The starting design was a 117-residue nanobody set against a helix-turn-helix domain-containing protein from Streptomyces, possibly just one domain of it.

Target: MEEQAFNTAVAGLIREARKRAGVTQVYLGRRAGLSRGSIANIEAGTQVPPLYRLALIALALNVQPAELLPPLQPDEAADLPARHAADVAAVWAQASKMRGDHGEG

Starting nanobody: QVQLVESGGGLVQSGDSLRLSCTASGRTSSIRVMGWYRQAPGKRRELVADIYRPGVTIYADSVKGRFTISRDNTKDTVYLQMNSLKPEDTAVYYCNARGQSAMENYWGKGTQVTVSS

Modelled complex:
């Protein structure tokens, strides 16, 4: 999944969760420590929420943070172009062994 | 376990339409997203379209405006309406379903779509 498609999905998932909760962007911003404008940009996919703000958004919307994220595609990770393969391999190795020891591009 | 069954593939001419269907069965309550991937000979499998449980849809740039994904929530069935088909859309189309765990990743057997000039 390309980064732009990922961010668009997150934006849509947040917006749909807010609509289901029946709350305004102003209210959600207040609960997440963000301006209404930031919530609008996040829901439009033009601003990416910091990780902690995503957690506060999820809390305010009465959902788990994972419900606001696209599920991973493990086969996609195996198919990544060489330019990303080292980064993905490092993440998987660290997750498996709880050790990371790489700096590469 | 989840099983996915695709249907609707075939041979059509450039400019024609096709509609693919995929029905999920088994323990489908854990599924968060269903979608379509395609793979042409000698190429990587690529996302075509996803539909998330809340109804959010995502499309590959190459199919935006021509393809539409939809879902019948009462039947665990997703559809891919493919309009204005081009020879470059020729591929095996796979239904995919993903759950909350990365290990909840299910694939159909695929259906061939061939678009002739």
């Amino acid at each position: 999944m390309e980064e732009q498609a990922f961010n668009t999905a997150v934006a849509g998932l947040i917006r749909e969760a807010r609509k289901r909760a029946g709350v305004t962007q102003v209210y959600l911003g207040r609960r997440a420590g963000l301006s209404r404008g930031s919530i609008a940009n996040i829901e439009a996919g033009t601003q990416v929420p910091p990780l902690y703000r995503l957690a506060l958004i999820a809390l305010a919307l009465n959902v788990q943070p994972a419900e606001l994220l696209p599920p991973l595609q493990p086969d996609e990770a195996a198919d990544l172009p060489a330019r990303h393969a080292a980064d993905v391999a490092a993440v998987w190795a660290q997750a498996s062994k709880m050790r990371g020891d790489h700096g590469e591009g | 376990q989840v099983q996915l069954v695709e249907s609707g593939g075939g041979l059509v001419q450039s400019g024609d339409s096709l509609r693919l269907s995929c029905t999920a069965s088994g323990r489908t309550s854990s599924i968060r997203v269903m979608g379509w991937y395609r793979q042409a000979p000698g190429k990587r499998r690529e996302l075509v379209a996803d539909i998330y449980r809340p109804g959010v849809t995502i499309y590959a740039d190459s199919v935006k405006g021509r393809f539409t994904i939809s879902r019948d929530n009462t039947k665990d069935t997703v559809y891919l309406q493919m309009n204005s088909l081009k020879p470059e859309d020729t591929a095996v189309y796979y239904c995919n379903a993903r759950g909350q765990s990365a290990m909840e990743n299910y694939w159909g057997k695929g259906t061939q779509v061939t678009v002739s000039s």

All structures and binding outcomes here were computed rather than measured. Numbering runs sequentially along each chain and follows no antibody scheme.

The nanobody's CDR2 loop laid Tyr52, Pro54, Val56 and Ile58 along a helical face of the target, from Ala5 to Glu16. Its CDR1 residue Arg32 hydrogen-bonded to the backbone of target Ala66, Glu67 and Leu69, while CDR3 and the framework gathered around the target loop carrying Pro71 and Gln73. Each step below altered the baseline, meaning the best design so far.

Step 1 introduced p.Ile58Phe + p.Gln100Ser + p.Asn105Arg, and predicted binding suffered. Ile58 had rested on the target helix, while in CDR3 Gln100 had grazed target Ala66 and Asn105 had hydrogen-bonded to target Gln73. Bulkier side chains at 58 and 105 may have fitted poorly, but no reliable pose emerged to show it.

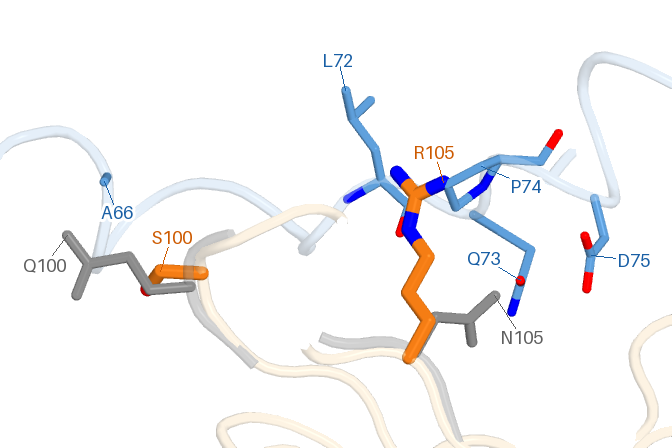
The p.Asn105Arg + p.Gln100Ser replacements on the earlier pose near target Ala66 and Gln73, with old side chains gray, new ones orange and target residues blue. Only one of the repeated predictions is pictured each time, with dashes for its possible hydrogen bonds; the text follows the consensus of the predictions, so the two can differ.

With p.Arg32Leu + p.Val56Arg in step 2, binding was expected to fall far below the baseline. The variant could not be placed with confidence. Leucine cannot make arginine's side-chain hydrogen bonds, and position 56, previously nestled against target Gly12, Leu13 and Glu16, may have lacked room for a long, charged residue.

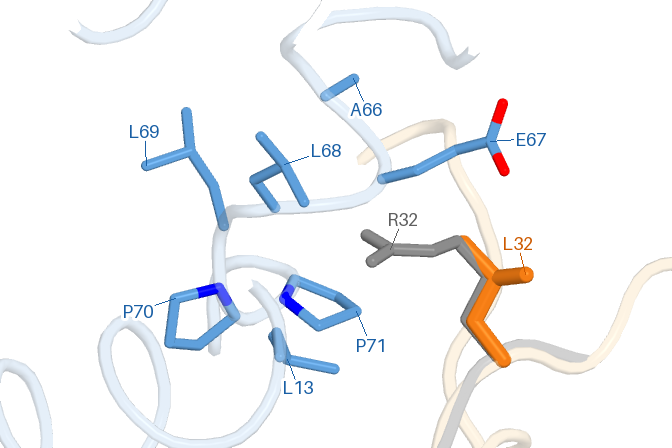
The p.Arg32Leu replacement on the earlier pose, beside target Ala66, Glu67 and Leu69.

In step 3, the computed effect of p.Arg32Asp + p.Arg98Ile was severely detrimental. Both arginines had donated hydrogen bonds to the target backbone, with CDR3's Arg98 reaching target Pro71. Neither new side chain can do that, a plausible cause, though the pose was uncertain.

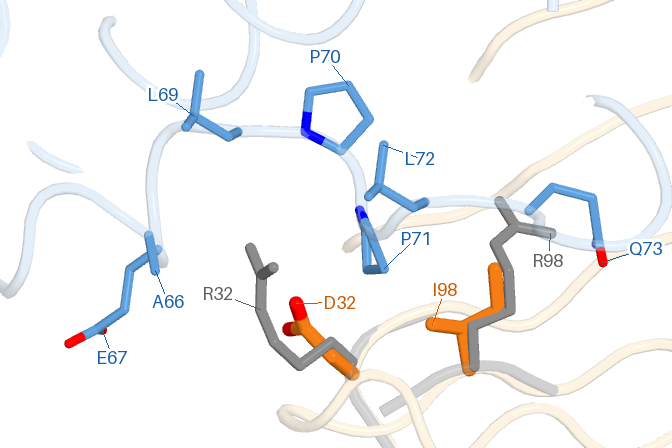
The p.Arg32Asp + p.Arg98Ile replacements on the earlier pose, near target Glu67, Pro71 and Gln73.

Step 4 tried p.Val56Ile + p.Ile58Asn, and modelled engagement waned sharply. No dependable pose resulted. Polar asparagine may have been a poor match for the small, largely nonpolar patch of target Ala5, Thr8 and Ala9, although the extra bulk at binder position 56 could also have mattered.

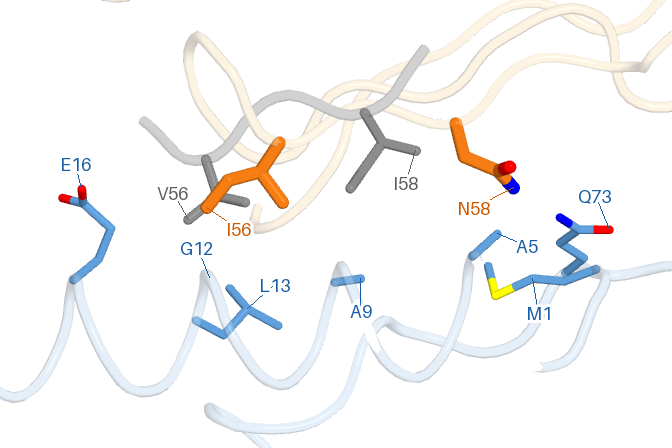
The p.Val56Ile + p.Ile58Asn replacements with target Ala5, Ala9, Gly12 and Leu13.

When step 5 introduced p.Tyr52Phe + p.Asn105Gln, the predicted verdict was impairment. Phe52 kept tyrosine's contacts with target Ala9, Leu13, Pro70 and Pro71. The longer Gln105 still touched target Pro74 but lost the hydrogen bond to target Gln73. The pose shifted, bringing more of the binder against Pro74 while breaking hydrogen bonds from binder Tyr37 and Arg98 to that loop. Added packing apparently did not repay the disturbed polar network.

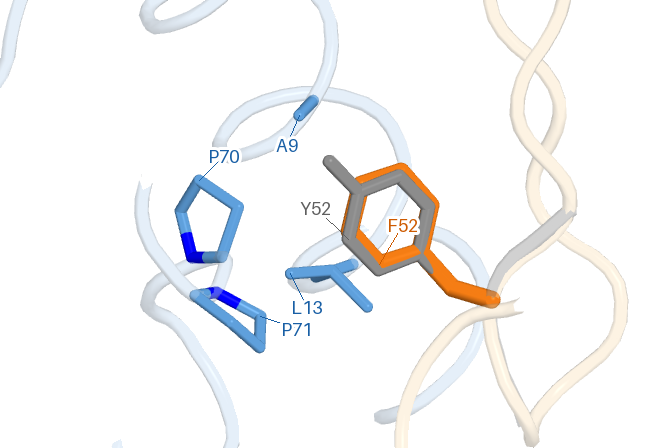
The p.Tyr52Phe replacement among target Ala9, Leu13, Pro70 and Pro71, with the old binder laid onto the new pose.

Step 6's p.Arg32Leu + p.Ile58Leu variant was predicted to bind far worse. Its placement was unresolved, but removing Arg32's hydrogen bonds to the target backbone seemed a likelier cause than exchanging similar hydrophobic residues at 58.

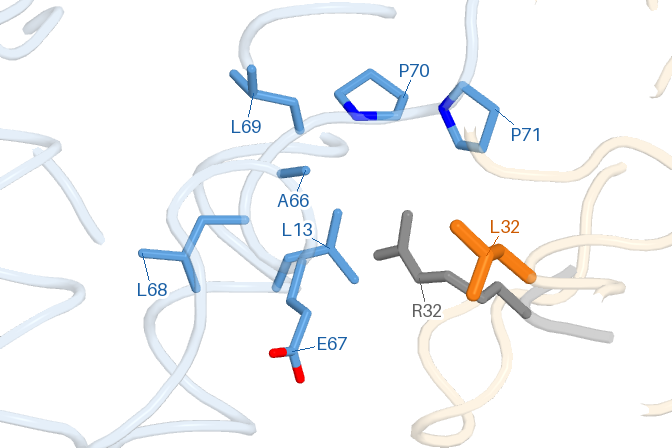
The p.Arg32Leu replacement with target Ala66, Glu67, Leu69 and Pro71.

As for p.Arg32Leu + p.Pro54Asp in step 7, predicted binding suffered badly. There was no trustworthy pose. Besides sacrificing the arginine, the variant put a negative charge where proline had touched target Leu13 and Glu16, possibly repelling the glutamate.

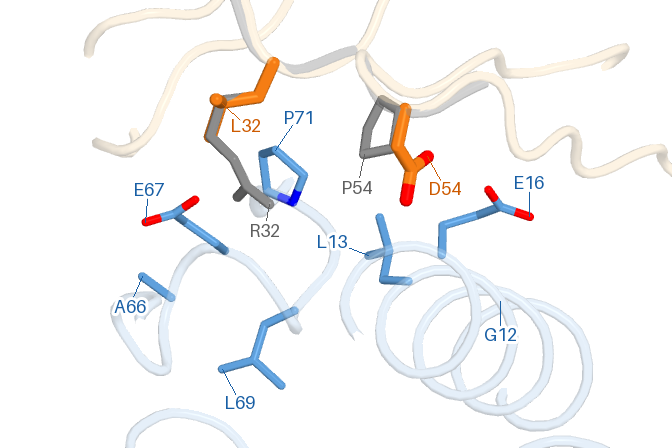
The p.Arg32Leu + p.Pro54Asp replacements on the earlier pose, near target Leu13, Glu16 and Glu67.

With p.Val33Ala + p.Ile58Leu in step 8, binding was expected to increase over the baseline, still the starting design. The smaller Ala33 in CDR1 kept valine's contact with target Pro71, and Leu58 touched target Ala5 and Thr8 but no longer Ala9. Binder Arg32 lost its hold on target Glu67, and binder Tyr37 its hydrogen bond to target Gln73. These contacts did not explain the gain. Both replacements were carried forward.

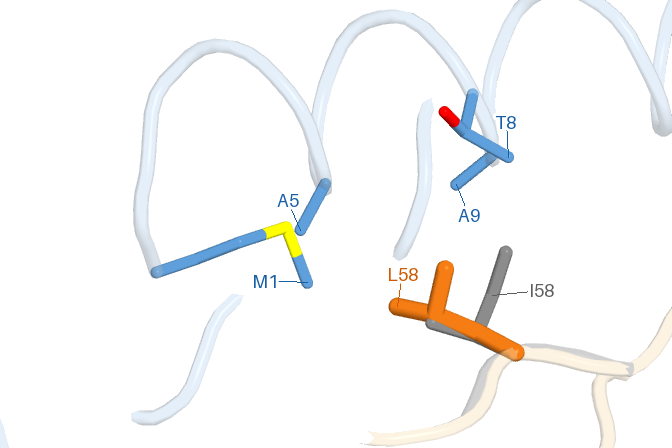
The p.Ile58Leu replacement beside target Ala5, Thr8 and Ala9, with the old binder laid onto the new pose.

In step 9, the computed effect of p.Thr28Ile + p.Arg32Phe + p.Gln100His was favorable. Phe32 gave up arginine's hydrogen bonds and settled against target Leu13, Glu67 and Pro71. Where Gln100 had made no lasting contact, His100 took over the bonds to the backbone of target Ala66 and Leu69 and leaned on Ala66 and Pro71. Position 28 in CDR1 had no stable contact before or after.

This suggested a division of labor, with histidine satisfying the backbone and freeing position 32 to cover nonpolar surface, though no replacement was tested alone. All three entered the baseline.

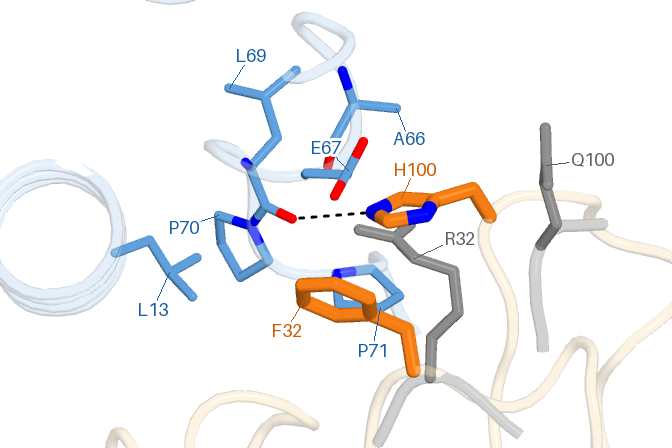
The p.Arg32Phe + p.Gln100His replacements with target Leu13, Ala66, Leu69 and Pro71.

Step 10 tried p.Arg53Asp + p.His100Gln, and modelled engagement dropped steeply. No convincing pose was found. With Arg32 gone, losing His100 may have left the backbone of target Ala66 and Leu69 without a partner. Arg53 in CDR2 had no regular contact, but reversing its charge near an acidic target surface could also have hurt.

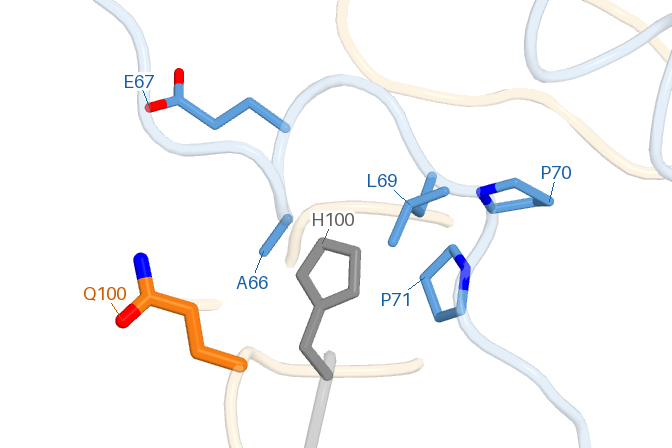
The p.His100Gln replacement on the earlier pose, beside target Ala66, Leu69 and Pro71.

When step 11 introduced p.Arg53Lys + p.Ala102Ile, the predicted verdict was improvement. Lys53 preserved the positive charge, still without a stable contact. In CDR3, Ile102 touched target Pro74 as alanine had, perhaps covering the ring more fully, while framework Arg44 lost contact with target Asp79. The contacts left the cause unsettled, and both replacements joined the baseline.

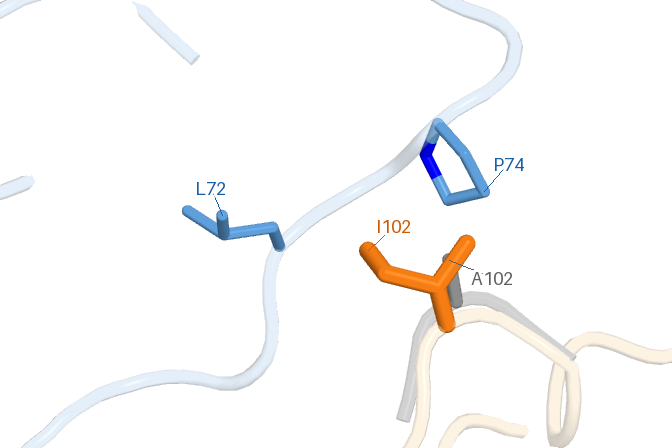
The p.Ala102Ile replacement near target Leu72 and Pro74, with the old binder laid onto the new pose.

Step 12's p.Phe32Leu + p.Tyr52Phe + p.Asn105Glu variant was predicted to bind much worse. Its pose was uncertain. Asn105 had by now been hydrogen-bonding to target Gln73 and Asp75, and glutamate might have repelled the latter. Losing the ring at binder position 32 or the hydroxyl at 52 may have added to the cost.

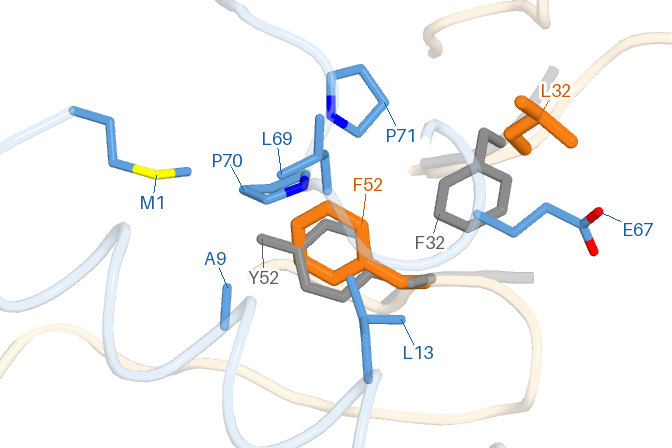
The p.Tyr52Phe + p.Phe32Leu replacements on the earlier pose, around target Leu13, Pro70 and Pro71.

As for p.Pro54Gln + p.Met103Trp in step 13, predicted binding suffered heavily. Pro54 had touched target Leu13 while its backbone hydrogen-bonded to target Arg20, whereas Met103 in CDR3 had no persistent contact. Glutamine might have loosened CDR2, or tryptophan crowded CDR3, but no reliable pose distinguished these possibilities.

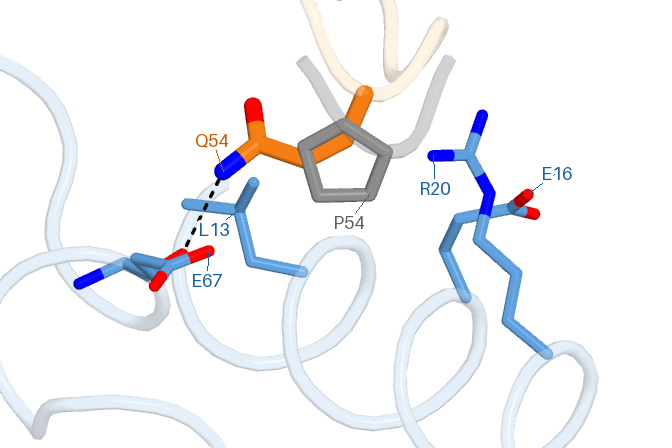
The p.Pro54Gln replacement with target Leu13, Glu16 and Arg20.

With p.Tyr52Trp + p.Met103Trp in step 14, binding was expected to decrease greatly from the baseline. Tyr52 had bridged the target's helix and its Pro70 and Pro71, a space perhaps too tight for tryptophan. The variant could not be placed securely, and Trp103, shared with the previous step, was also suspect.

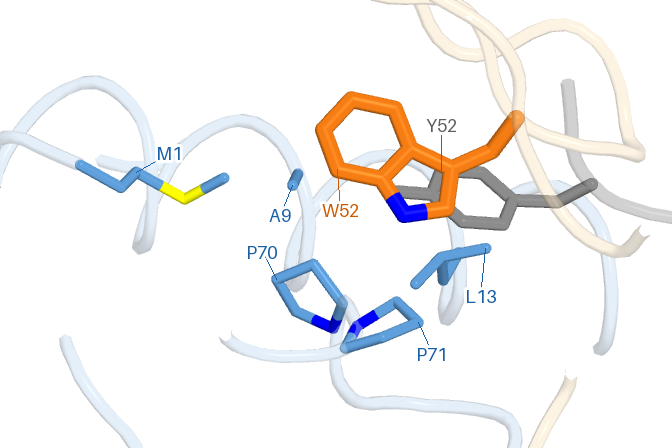
The p.Tyr52Trp replacement among target Ala9, Leu13, Pro70 and Pro71.

In step 15, the computed effect of p.His100Asn + p.Asn105Gln was strongly detrimental. Both new side chains can form hydrogen bonds, but their reach differs from the originals'. They may have missed the target backbone at Ala66 and Leu69 and the target's Gln73 and Asp75, although the pose was too doubtful to confirm this.

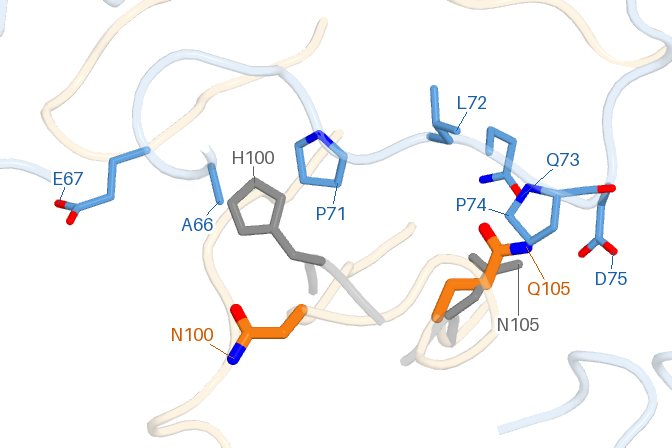
The p.Asn105Gln + p.His100Asn replacements on the earlier pose, near target Ala66, Gln73 and Asp75.

Step 16 tried p.Ala33Val + p.Pro54Tyr, and modelled engagement waned drastically. Val33 still touched target Pro71. Tyr54 lay against target Arg20 and hydrogen-bonded to target Glu67, but gave up proline's contact with Leu13 and backbone bond to Arg20. Binder Tyr37 regained its bond to target Gln73, while binder Arg98 stopped resting against target Pro71. New hydrogen bonds were thus no guarantee of a better prediction.

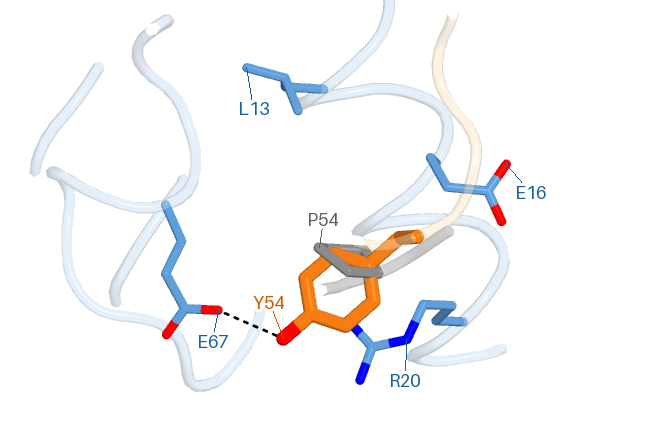
The p.Pro54Tyr replacement with target Leu13, Glu16, Arg20 and Glu67.

The best design was the baseline from step 11, carrying p.Thr28Ile + p.Arg32Phe + p.Val33Ala + p.Arg53Lys + p.Ile58Leu + p.Gln100His + p.Ala102Ile. Its interface was modelled with confidence, and it was predicted to bind far better than the start.

Final nanobody: QVQLVESGGGLVQSGDSLRLSCTASGRISSIFAMGWYRQAPGKRRELVADIYKPGVTLYADSVKGRFTISRDNTKDTVYLQMNSLKPEDTAVYYCNARGHSIMENYWGKGTQVTVSS

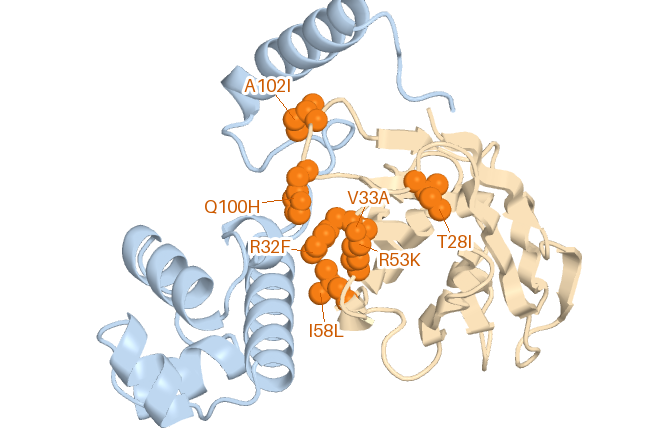
The whole final complex, with the target pale blue, the binder pale orange and side chains that differ from the start as orange spheres.

Against this target, the predictions favored nonpolar cover for its helix and loop prolines. On the binder, that meant aromatic Phe32 and Tyr52, small Ala33, rigid Pro54, and aliphatic Val56, Leu58 and Ile102. They also favored well-placed hydrogen-bonding side chains: His100 and Arg98 for the target's exposed backbone, and Asn96, Asn105 and Trp107 for the target's Gln73 and Asp75.

Because replacements always came in groups, the warnings apply to combinations. The predictions disfavored variants with neither Arg32 nor His100 to meet the target backbone, those that replaced Pro54 or lengthened Asn105, and those that added tryptophan at 52 or 103 or acidic residues near this already acidic surface.